Designing a nanobody against a Flavobacterium DUF6908 protein

Our target was a DUF6908 domain-containing protein from an unclassified Flavobacterium, possibly just one domain of it. The site lay along a helix carrying charged and aromatic side chains, bordered by strands and the protein's N-terminal segment.

Target sequence: METLNTKSRTIFCALIERMGTLDYLKFTNEPMMPLVIEYLNLTISTRFGKGKLYSLCHYFKQNGDQMQDPEMCFIVVDNRTEANSDIDLVSIIPYMFQQALGGIYQESIRFENFKIAEINEKIQRDHTLFADFWLRNIFESGYLDEKM

Starting nanobody: QVQLVESGGGLVQAGGSLRLSCAASGRTESIFMMGWFRQAQGKEREFVATISFSVSITYYTNSVKGRFTISRDDATNTVYLQMNSLKPEDTAIYYCAAIVVDDDDSLNINNPDEYWGQGTQVTVSS

The two are predicted to dock like this:
């Protein structure tokens, strides 16, 4: 079960920080696709600690419809404290990918009773690699710039 | 090591089409994904399209959706970018890139190697 790299974890934590107390935030970056982060209001137990579930989604318009391209879901285990704010205490583990074009839906982790039940390690590793690329692209495209 | 050789660039009128090719050689079994970036004069390099080799995920920058198609020939480890309905704003040097991760679980997935081609010029005239 792989976690995002240090740069990606830093970017994702910055997205969460922008949410503040909200469970949903939309980032606009015209002419780029809007980006939405959402806390899914679920906590699960992992071997690294308690994880909160988040969704990160790009939308584009096709014939007036908003389409996911892509959406990924993540387990965020944040073990940082006031005494230790090291980003190495954060684990961010992708578990779902979907893309409306092509009808792609992939789950790499299944949950049961608020715990991890099954892991497809090959798919989960591939989702982790893709998410590292995707978060780098999100950052480089300016979504975290102050002109939201 | 991975070597990337691009071809297919050139001059085309607006509304026309080009097909870029990128042939990968060397340690190709370790390629996780390949893609295209472009750099217009005076601008930073920007992402265009990518294809994941393992899960066949494709991903495009917004300005090329519906016009560009990335595809892969699994037998030859060649990635194509079919560019249709070209616009003057598509004028750039197009670079092929590959992200390489060893299949060995002991290797550092968090710091994969990146390989780049030399680039091919695409010029779209009005």
């Amino acid at each position: 079960m792989e976690t995002l790299n240090t740069k990606s974890r830093t970017i994702f934590c910055a997205l969460i920080e922008r949410m503040g107390t909200l469970d949903y935030l939309k980032f606009t970056n015209e002419p780029m696709m809007p980006l939405v982060i959402e806390y899914l209001n679920l906590t699960i137990s992992t071997r690294f600690g308690k994880g909160k579930l988040y969704s990160l989604c790009h939308y584009f318009k096709q014939n007036g419809d908003q389409m996911q391209d892509p959406e990924m879901c993540f387990i965020v285990v944040d073990n940082r404290t006031e005494a230790n704010s090291d980003i190495d205490l954060v684990s961010i583990i992708p578990y779902m990918f979907q893309q409306a074009l092509g009808g792609i839906y992939q789950e790499s982790i299944r949950f049961e009773n608020f715990k991890i039940a099954e892991i497809n390690e090959k798919i989960q590793r591939d989702h982790t690699l893709f998410a590292d690329f995707w978060l780098r692209n999100i950052f480089e495209s300016g979504y975290l710039d102050e002109k939201m | 090591q991975v070597q990337l050789v691009e071809s297919g660039g050139g001059l085309v009128q607006a509304g026309g089409s080009l097909r870029l090719s990128c042939a990968a050689s060397g340690r190709t079994e370790s390629i996780f994904m390949m893609g295209w970036f472009r750099q217009a004069q005076g601008k930073e390099r920007e992402f265009v399209a990518t294809i994941s080799f393992s899960v066949s995920i494709t991903y495009y920058t917004n300005s090329v959706k519906g016009r560009f198609t990335i595809s892969r020939d699994d037998a030859t480890n060649t990635v194509y970018l079919q560019m249709n309905s070209l616009k003057p704003e598509d004028t750039a040097i197009y670079y092929c890139a590959a992200i390489v991760v060893d299949d060995d679980d002991s290797l550092n997935i968090n710091n994969p190697d990146e390989y780049w081609g030399q680039g091919t010029q695409v010029t779209v005239s009005s």

Every structure and binding effect here was computed, and none was measured. Numbering runs sequentially along each chain, without an antibody scheme. Edited residues belong to the nanobody, and the residues they touched belong to the target. Each mutant was built on the best design so far and compared with it.

1. We began with Phe32→Arg, Ile109→Val and Glu114→Asp. Phe32 in CDR1 packed against Asp126, Leu129 and Phe130. In CDR3, Ile109 lay against Glu2, Arg125 and Leu129, and Glu114 formed a salt bridge with Arg136. The result was a predicted loss. Arg32 paired with Asp126 but approached the like-charged Arg125, while both shortened CDR3 residues fell largely out of contact, perhaps for lack of reach.

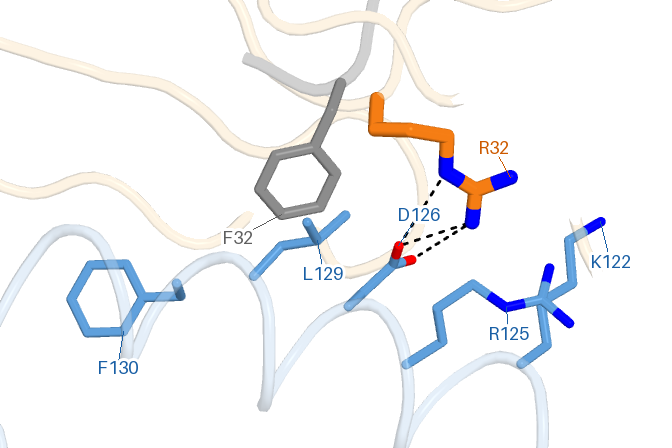
Phe32→Arg near target Arg125, Asp126, Leu129 and Phe130, with the old side chain gray, the new one orange and target residues blue. Here and below, any dashes link polar atoms that lie close in one sampled model; the text counts only contacts that most of the models share.

2. Next came Phe32→Tyr with two CDR2 edits, Ser54→Asn and Tyr59→Gln. Ser54 hydrogen-bonded to Asp126, while Tyr59 bonded to His58 and nestled against Pro70, Phe130, Phe133 and Trp134. This mutant was predicted to be severely damaging. It could not be placed reliably on the target, so losing Tyr59's ring was only a suspected cause.

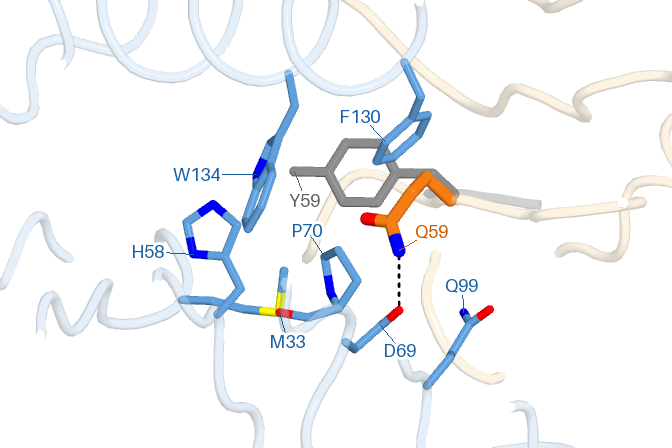
Tyr59→Gln with target His58, Pro70, Phe130 and Trp134.

3. Ser52→Thr changed a CDR2 residue that had no lasting contact. It was predicted to be advantageous and was carried forward. Thr52 only brushed Phe130, which explained little, although its branched side chain may have steadied the loop.

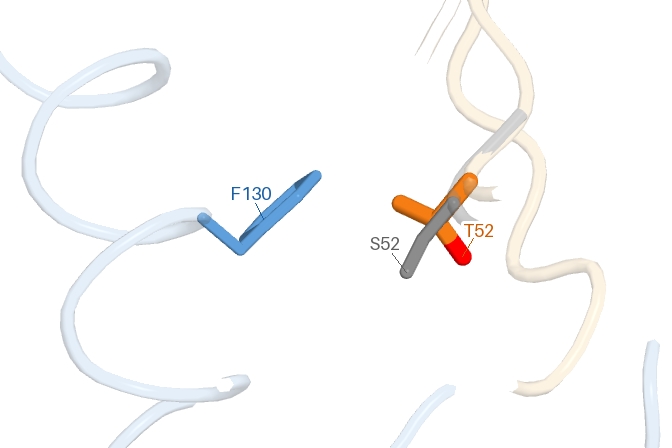
Ser52→Thr beside target Phe130.

4. This mutant combined Val55→Ser, Asn110→Arg and Glu114→Lys. Val55 in CDR2 grazed Gln106, Asn110 in CDR3 packed and hydrogen-bonded with Asn5, and Glu114 paired with Arg136. A loss was predicted. Ser55 still grazed Gln106 and Arg110 found a salt bridge with Glu2, but Lys114 held no contact. Reversing the charge opposite Arg136 plausibly contributed.

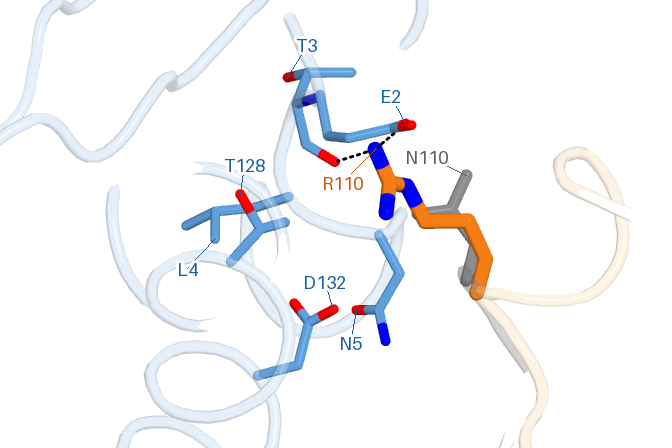
Asn110→Arg near target Glu2, Thr3 and Asn5.

5. Thr50→Met, Asp105→Trp and Asn110→Leu followed. Thr50 in CDR2 rested on Phe133, Asp105 in CDR3 had no regular partner, and Asn110 held Asn5. Together the edits were predicted to be damaging. Met50 added Phe130, Trp105 skimmed Glu2 and Leu110 moved onto Leu129, while the nanobody's Ile109 left Glu2 and Arg125. The added hydrophobic contacts apparently did not repay CDR3's weakened hold near the N-terminus.

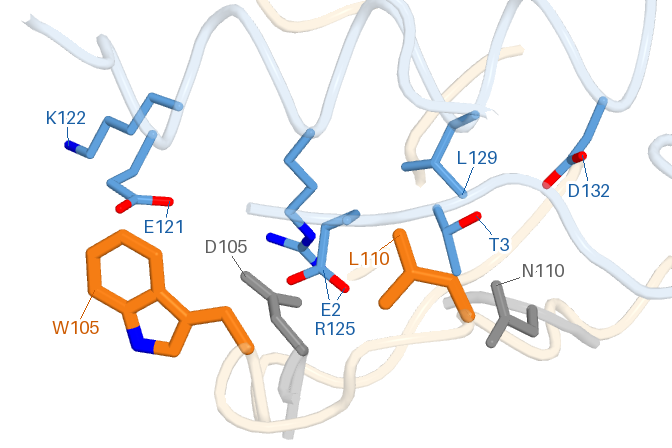
Asn110→Leu and Asp105→Trp near target Glu2, Arg125 and Leu129.

6. Phe32→Tyr, now alone, added a hydroxyl to the ring lying on Asp126, Leu129 and Phe130. That gave a predicted loss. Tyr32 hydrogen-bonded to the backbones of Asp126 and Phe130, but stopped packing against Phe130, and the nanobody's Tyr59 lost a bond to Trp134. Accommodating the hydroxyl may have shifted the wider interface.

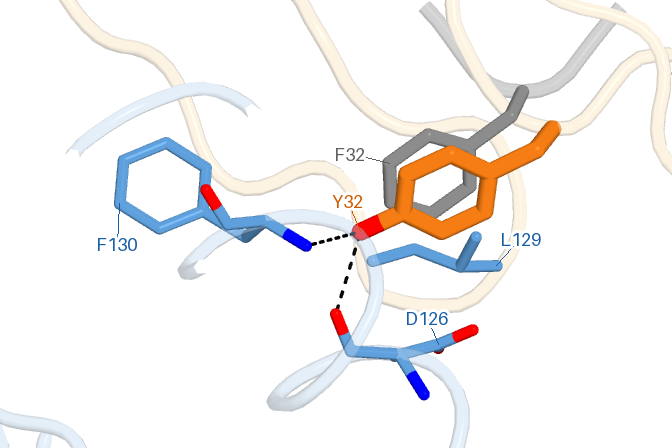
Phe32→Tyr with target Asp126, Leu129 and Phe130.

7. Phe32→Gln, Met33→Arg and Tyr59→Leu replaced three residues on the helix's aromatic patch: Phe32 touched Phe130, its CDR1 neighbour Met33 touched Phe133, and Tyr59 touched both. The predicted loss was large, and no dependable binding arrangement emerged. Stripping so much hydrophobic surface at once was a likely cause, though no single edit could be blamed.

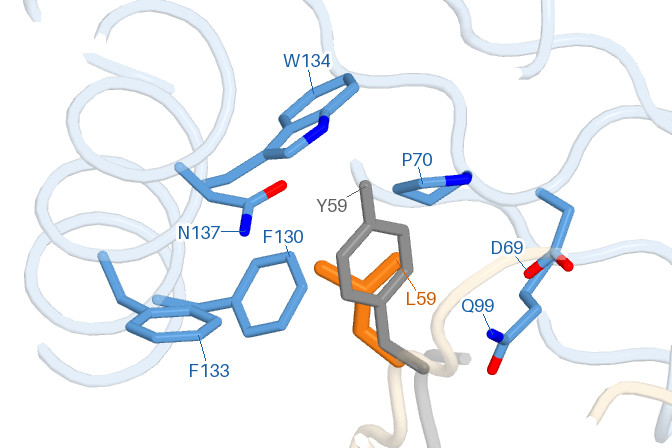
Tyr59→Leu with target Pro70, Phe130, Phe133 and Trp134.

8. Glu114→Tyr, by itself, changed the salt-bridge partner of Arg136. It was predicted to be highly damaging. Tyr114 made only glancing contact with Phe133. With aspartate and lysine also having lost the bridge, this suggested that the position needed both negative charge and glutamate's length.

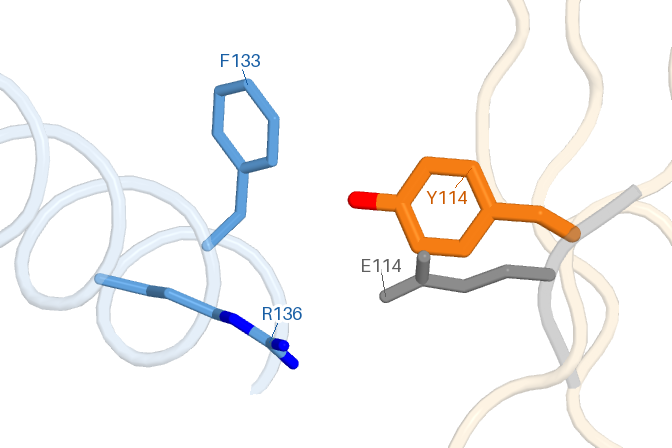
Glu114→Tyr near target Phe133 and Arg136.

9. Here Phe32→Arg and Val55→Ser returned alongside Leu107→Asp. Phe32 lay on Asp126, Leu129 and Phe130, Val55 grazed Gln106, and Leu107 in CDR3 had no stable contact. The combination brought a predicted gain, and all three edits were kept. Arg32 packed along Arg125 and Leu129 despite the nearby like charge. Ser55 settled against Ile123 and hydrogen-bonded with Gln106 and Asp126, while Asp107 stayed unengaged. A closer CDR2 fit may have helped. Both returning edits had appeared in predicted losses, so their companions seemed to matter.

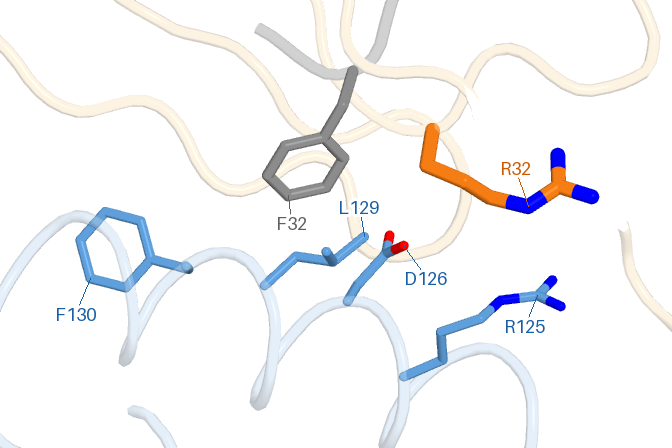
Phe32→Arg with target Arg125, Asp126, Leu129 and Phe130.

10. We then came to Arg32→Gln, Asn110→Thr and Pro112→Val. Arg32 lay along Arg125 and Leu129, Asn110 touched Asn5 and bonded to Thr3's backbone, and Pro112 in CDR3 skimmed Leu129. The mutant was predicted to be damaging. Gln32 kept the packing without the charge conflict and Val112 still skimmed Leu129, but Thr110 disengaged. Changes in CDR3 may have outweighed any electrostatic relief.

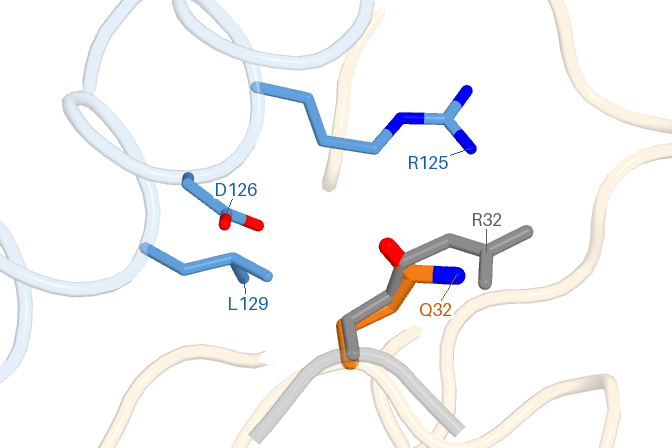
Arg32→Gln beside target Arg125, Asp126 and Leu129.

11. Arg32→His came with Phe53→Lys and Ser55→Asn in CDR2. Arg32 rested on Arg125 and Leu129, Phe53 brushed Asp126, and Ser55 bonded with Gln106 and Asp126. A large predicted loss followed. His32 kept only Leu129, Lys53 found no partner, and Asn55 lost the hydrogen bonds. Asparagine may have been too large for the close fit that serine allowed.

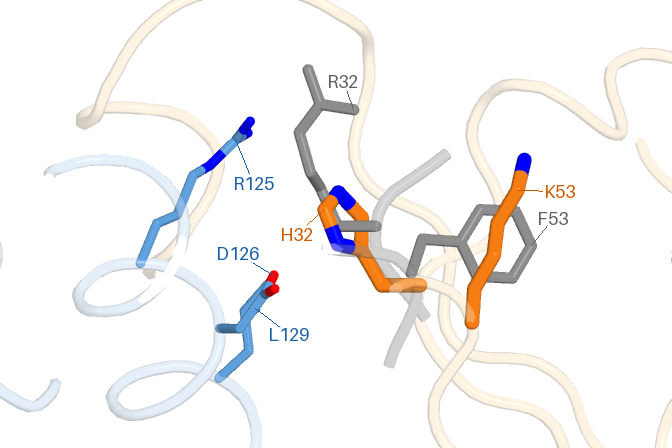
Arg32→His and Phe53→Lys near target Arg125, Asp126 and Leu129.

12. Pro112→Glu altered a residue that touched Leu129 only lightly. The prediction was a loss. Glu112 kept that light touch, while the nanobody's Ile109 gave up Arg125 and its Val101 took up that contact. Proline's rigid backbone may have helped shape CDR3.

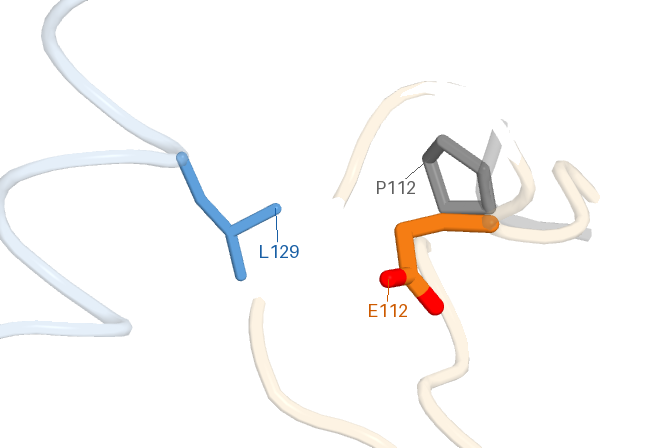
Pro112→Glu beside target Leu129.

13. Thr52→Val, Phe53→Trp and Tyr59→Ile all fell in CDR2. Thr52 now packed against Asp126, Phe53 brushed it, and Tyr59 covered Pro70, Phe130 and Phe133. These edits were predicted to be strongly damaging. Val52 left Asp126, Trp53 made no lasting contact, Ile59 lost Phe133, and the nanobody's Ser55 lost its bond to Gln106. An aliphatic side chain probably covered the aromatic patch less well, though the other edits may have shared responsibility.

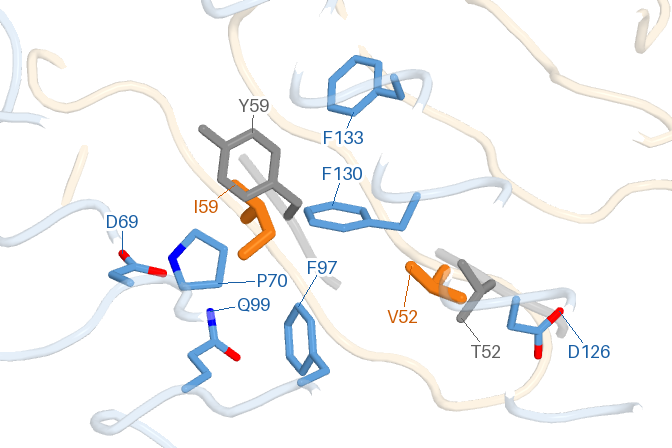
Tyr59→Ile and Thr52→Val with target Pro70, Asp126, Phe130 and Phe133.

14. This mutant carried Glu29→Asp, Ile109→Thr and Asn110→Arg. Glu29 in CDR1 had no partner, Ile109 spanned Glu2, Arg125, Thr128 and Leu129, and Asn110 held Thr3 and Asn5. It produced a predicted loss. Asp29 remained unengaged and Arg110 paired with Glu2, but Thr109 lost its packing. As with valine earlier, a smaller residue at 109 seemed unable to span its site.

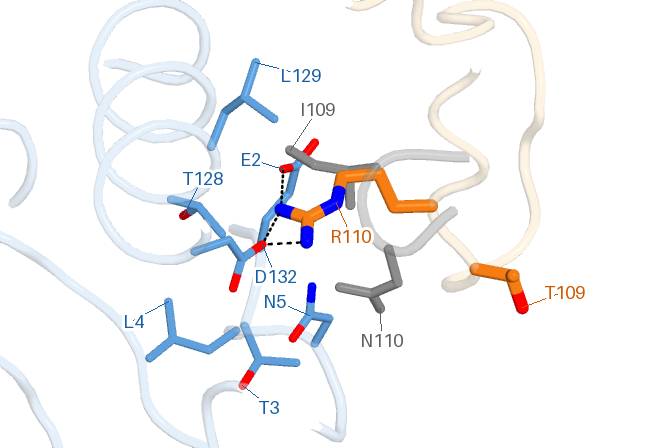
Asn110→Arg and Ile109→Thr near target Glu2, Asn5, Thr128 and Leu129.

15. Asp113→Phe put a ring at a CDR3 position with no persistent contact. The edit was predicted to be damaging. Phe113 reached Phe133, but the nanobody's Ile109 came away from Glu2, Arg125 and Thr128. The new contact appeared to come at the expense of the loop's existing fit.

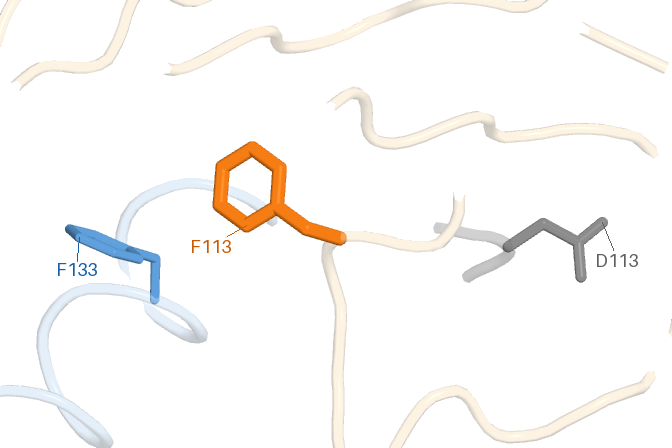
Asp113→Phe beside target Phe133, with the old nanobody laid onto the new pose.

16. Thr52→Ser, Ser55→Phe and Asn110→Arg came together. Thr52 rested on Asp126, Ser55 bonded with Gln106 and Asp126, and Asn110 held Thr3 and Asn5. The outcome was a large predicted loss. Ser52 disengaged, and Arg110 again paired with Glu2. Phe55 packed against Gln106, Ile123 and Asp126 without serine's hydrogen bonds, and the nanobody's Ser54 left Lys122. The bulky ring may have pushed CDR2 out of place.

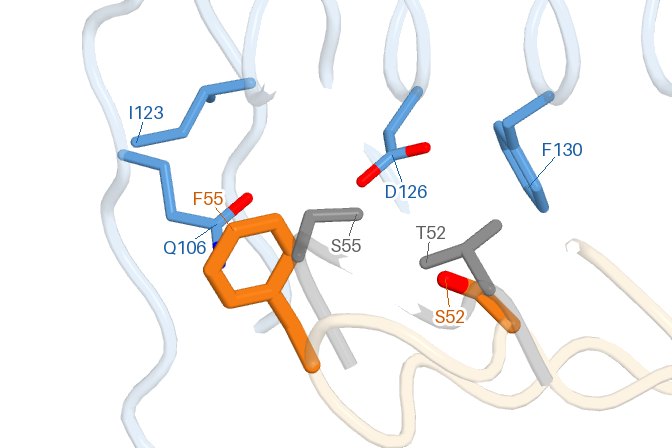
Ser55→Phe and Thr52→Ser with target Gln106, Ile123, Asp126 and Phe130.

17. Next were Phe53→Trp, Thr58→Ser and Asp103→Asn. Phe53 brushed Asp126, the backbone of Thr58 in CDR2 bonded to Gln99, and Asp103 in CDR3 formed a salt bridge with Arg125. A loss was predicted for this set. Trp53 and Ser58 preserved the old contacts, while Asn103 made a hydrogen bond in place of the bridge. That weaker pairing was one possible explanation.

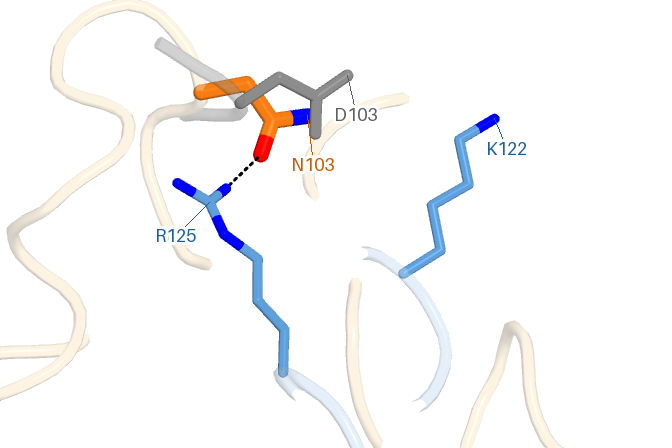
Asp103→Asn near target Lys122 and Arg125.

18. Met34→Val, Ser54→Asp and Ile109→Tyr were made together. Met34 in CDR1 had no steady partner, Ser54 touched Lys122 and bonded through its backbone to Asp126, and Ile109 spanned Glu2, Arg125, Thr128 and Leu129. The mutant was predicted to be advantageous, and its edits were retained. Val34 stayed out of contact. Asp54 kept serine's contacts, placing its charge near Lys122 but also near the like-charged Asp126. Tyr109 covered Glu2, Arg125 and Leu129. Target Arg125 was no longer close to the nanobody's Arg32, but also lost its bridge with Asp103. The broad ring or eased repulsion may have helped, though the contacts did not settle it.

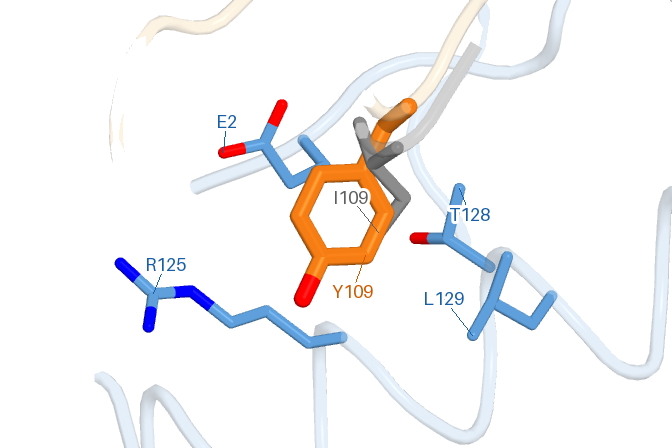
Ile109→Tyr with target Glu2, Arg125, Thr128 and Leu129.

That last mutant was the best design overall, with a confidently modelled interface and a large predicted gain over the start. It carried Phe32→Arg, Met34→Val, Ser52→Thr, Ser54→Asp, Val55→Ser, Leu107→Asp and Ile109→Tyr.

Final nanobody: QVQLVESGGGLVQAGGSLRLSCAASGRTESIRMVGWFRQAQGKEREFVATITFDSSITYYTNSVKGRFTISRDDATNTVYLQMNSLKPEDTAIYYCAAIVVDDDDSDNYNNPDEYWGQGTQVTVSS

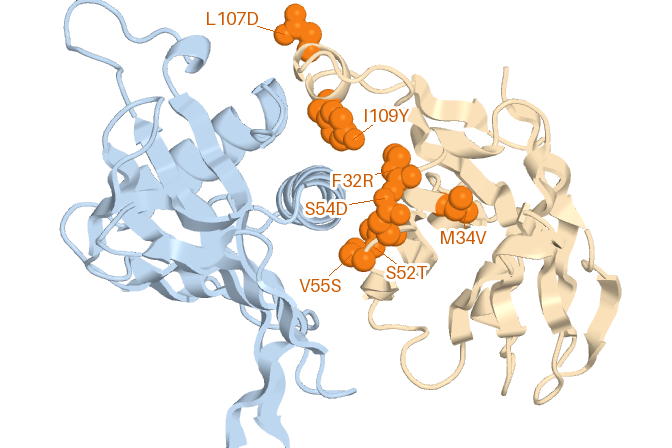
The final complex, with the target pale blue, the nanobody pale orange and side chains that differ from the start as orange spheres.

So what did this target want? The predictions favored hydrophobic cover over its Leu129, Phe130 and Phe133, supplied chiefly by the nanobody's Met33, Phe47, Thr50, Ile57 and Tyr59. Every mutant that replaced Tyr59 suffered a large predicted loss, although each carried other edits. Around target Asp126, they favored compact polar CDR2 residues, notably Thr52 and Ser55. At the edge, the nanobody's Thr58 backbone bonded to target Gln99, and its framework Lys65 paired with target Asp69.

In CDR3, the predictions favored a sizeable side chain at 109 across target Glu2, Arg125 and Leu129, asparagine at 110 beside the target's N-terminal segment, and proline at 112. They also favored glutamate at 114, although its bridge to target Arg136 was not among the final design's contacts. They argued against bulk at 55, small residues at 109, tyrosine at 32 and aromatic rings at 113 or 114. A new hydrogen bond, salt bridge or hydrophobic contact was generally a poor predicted trade when it disturbed the fit already in place.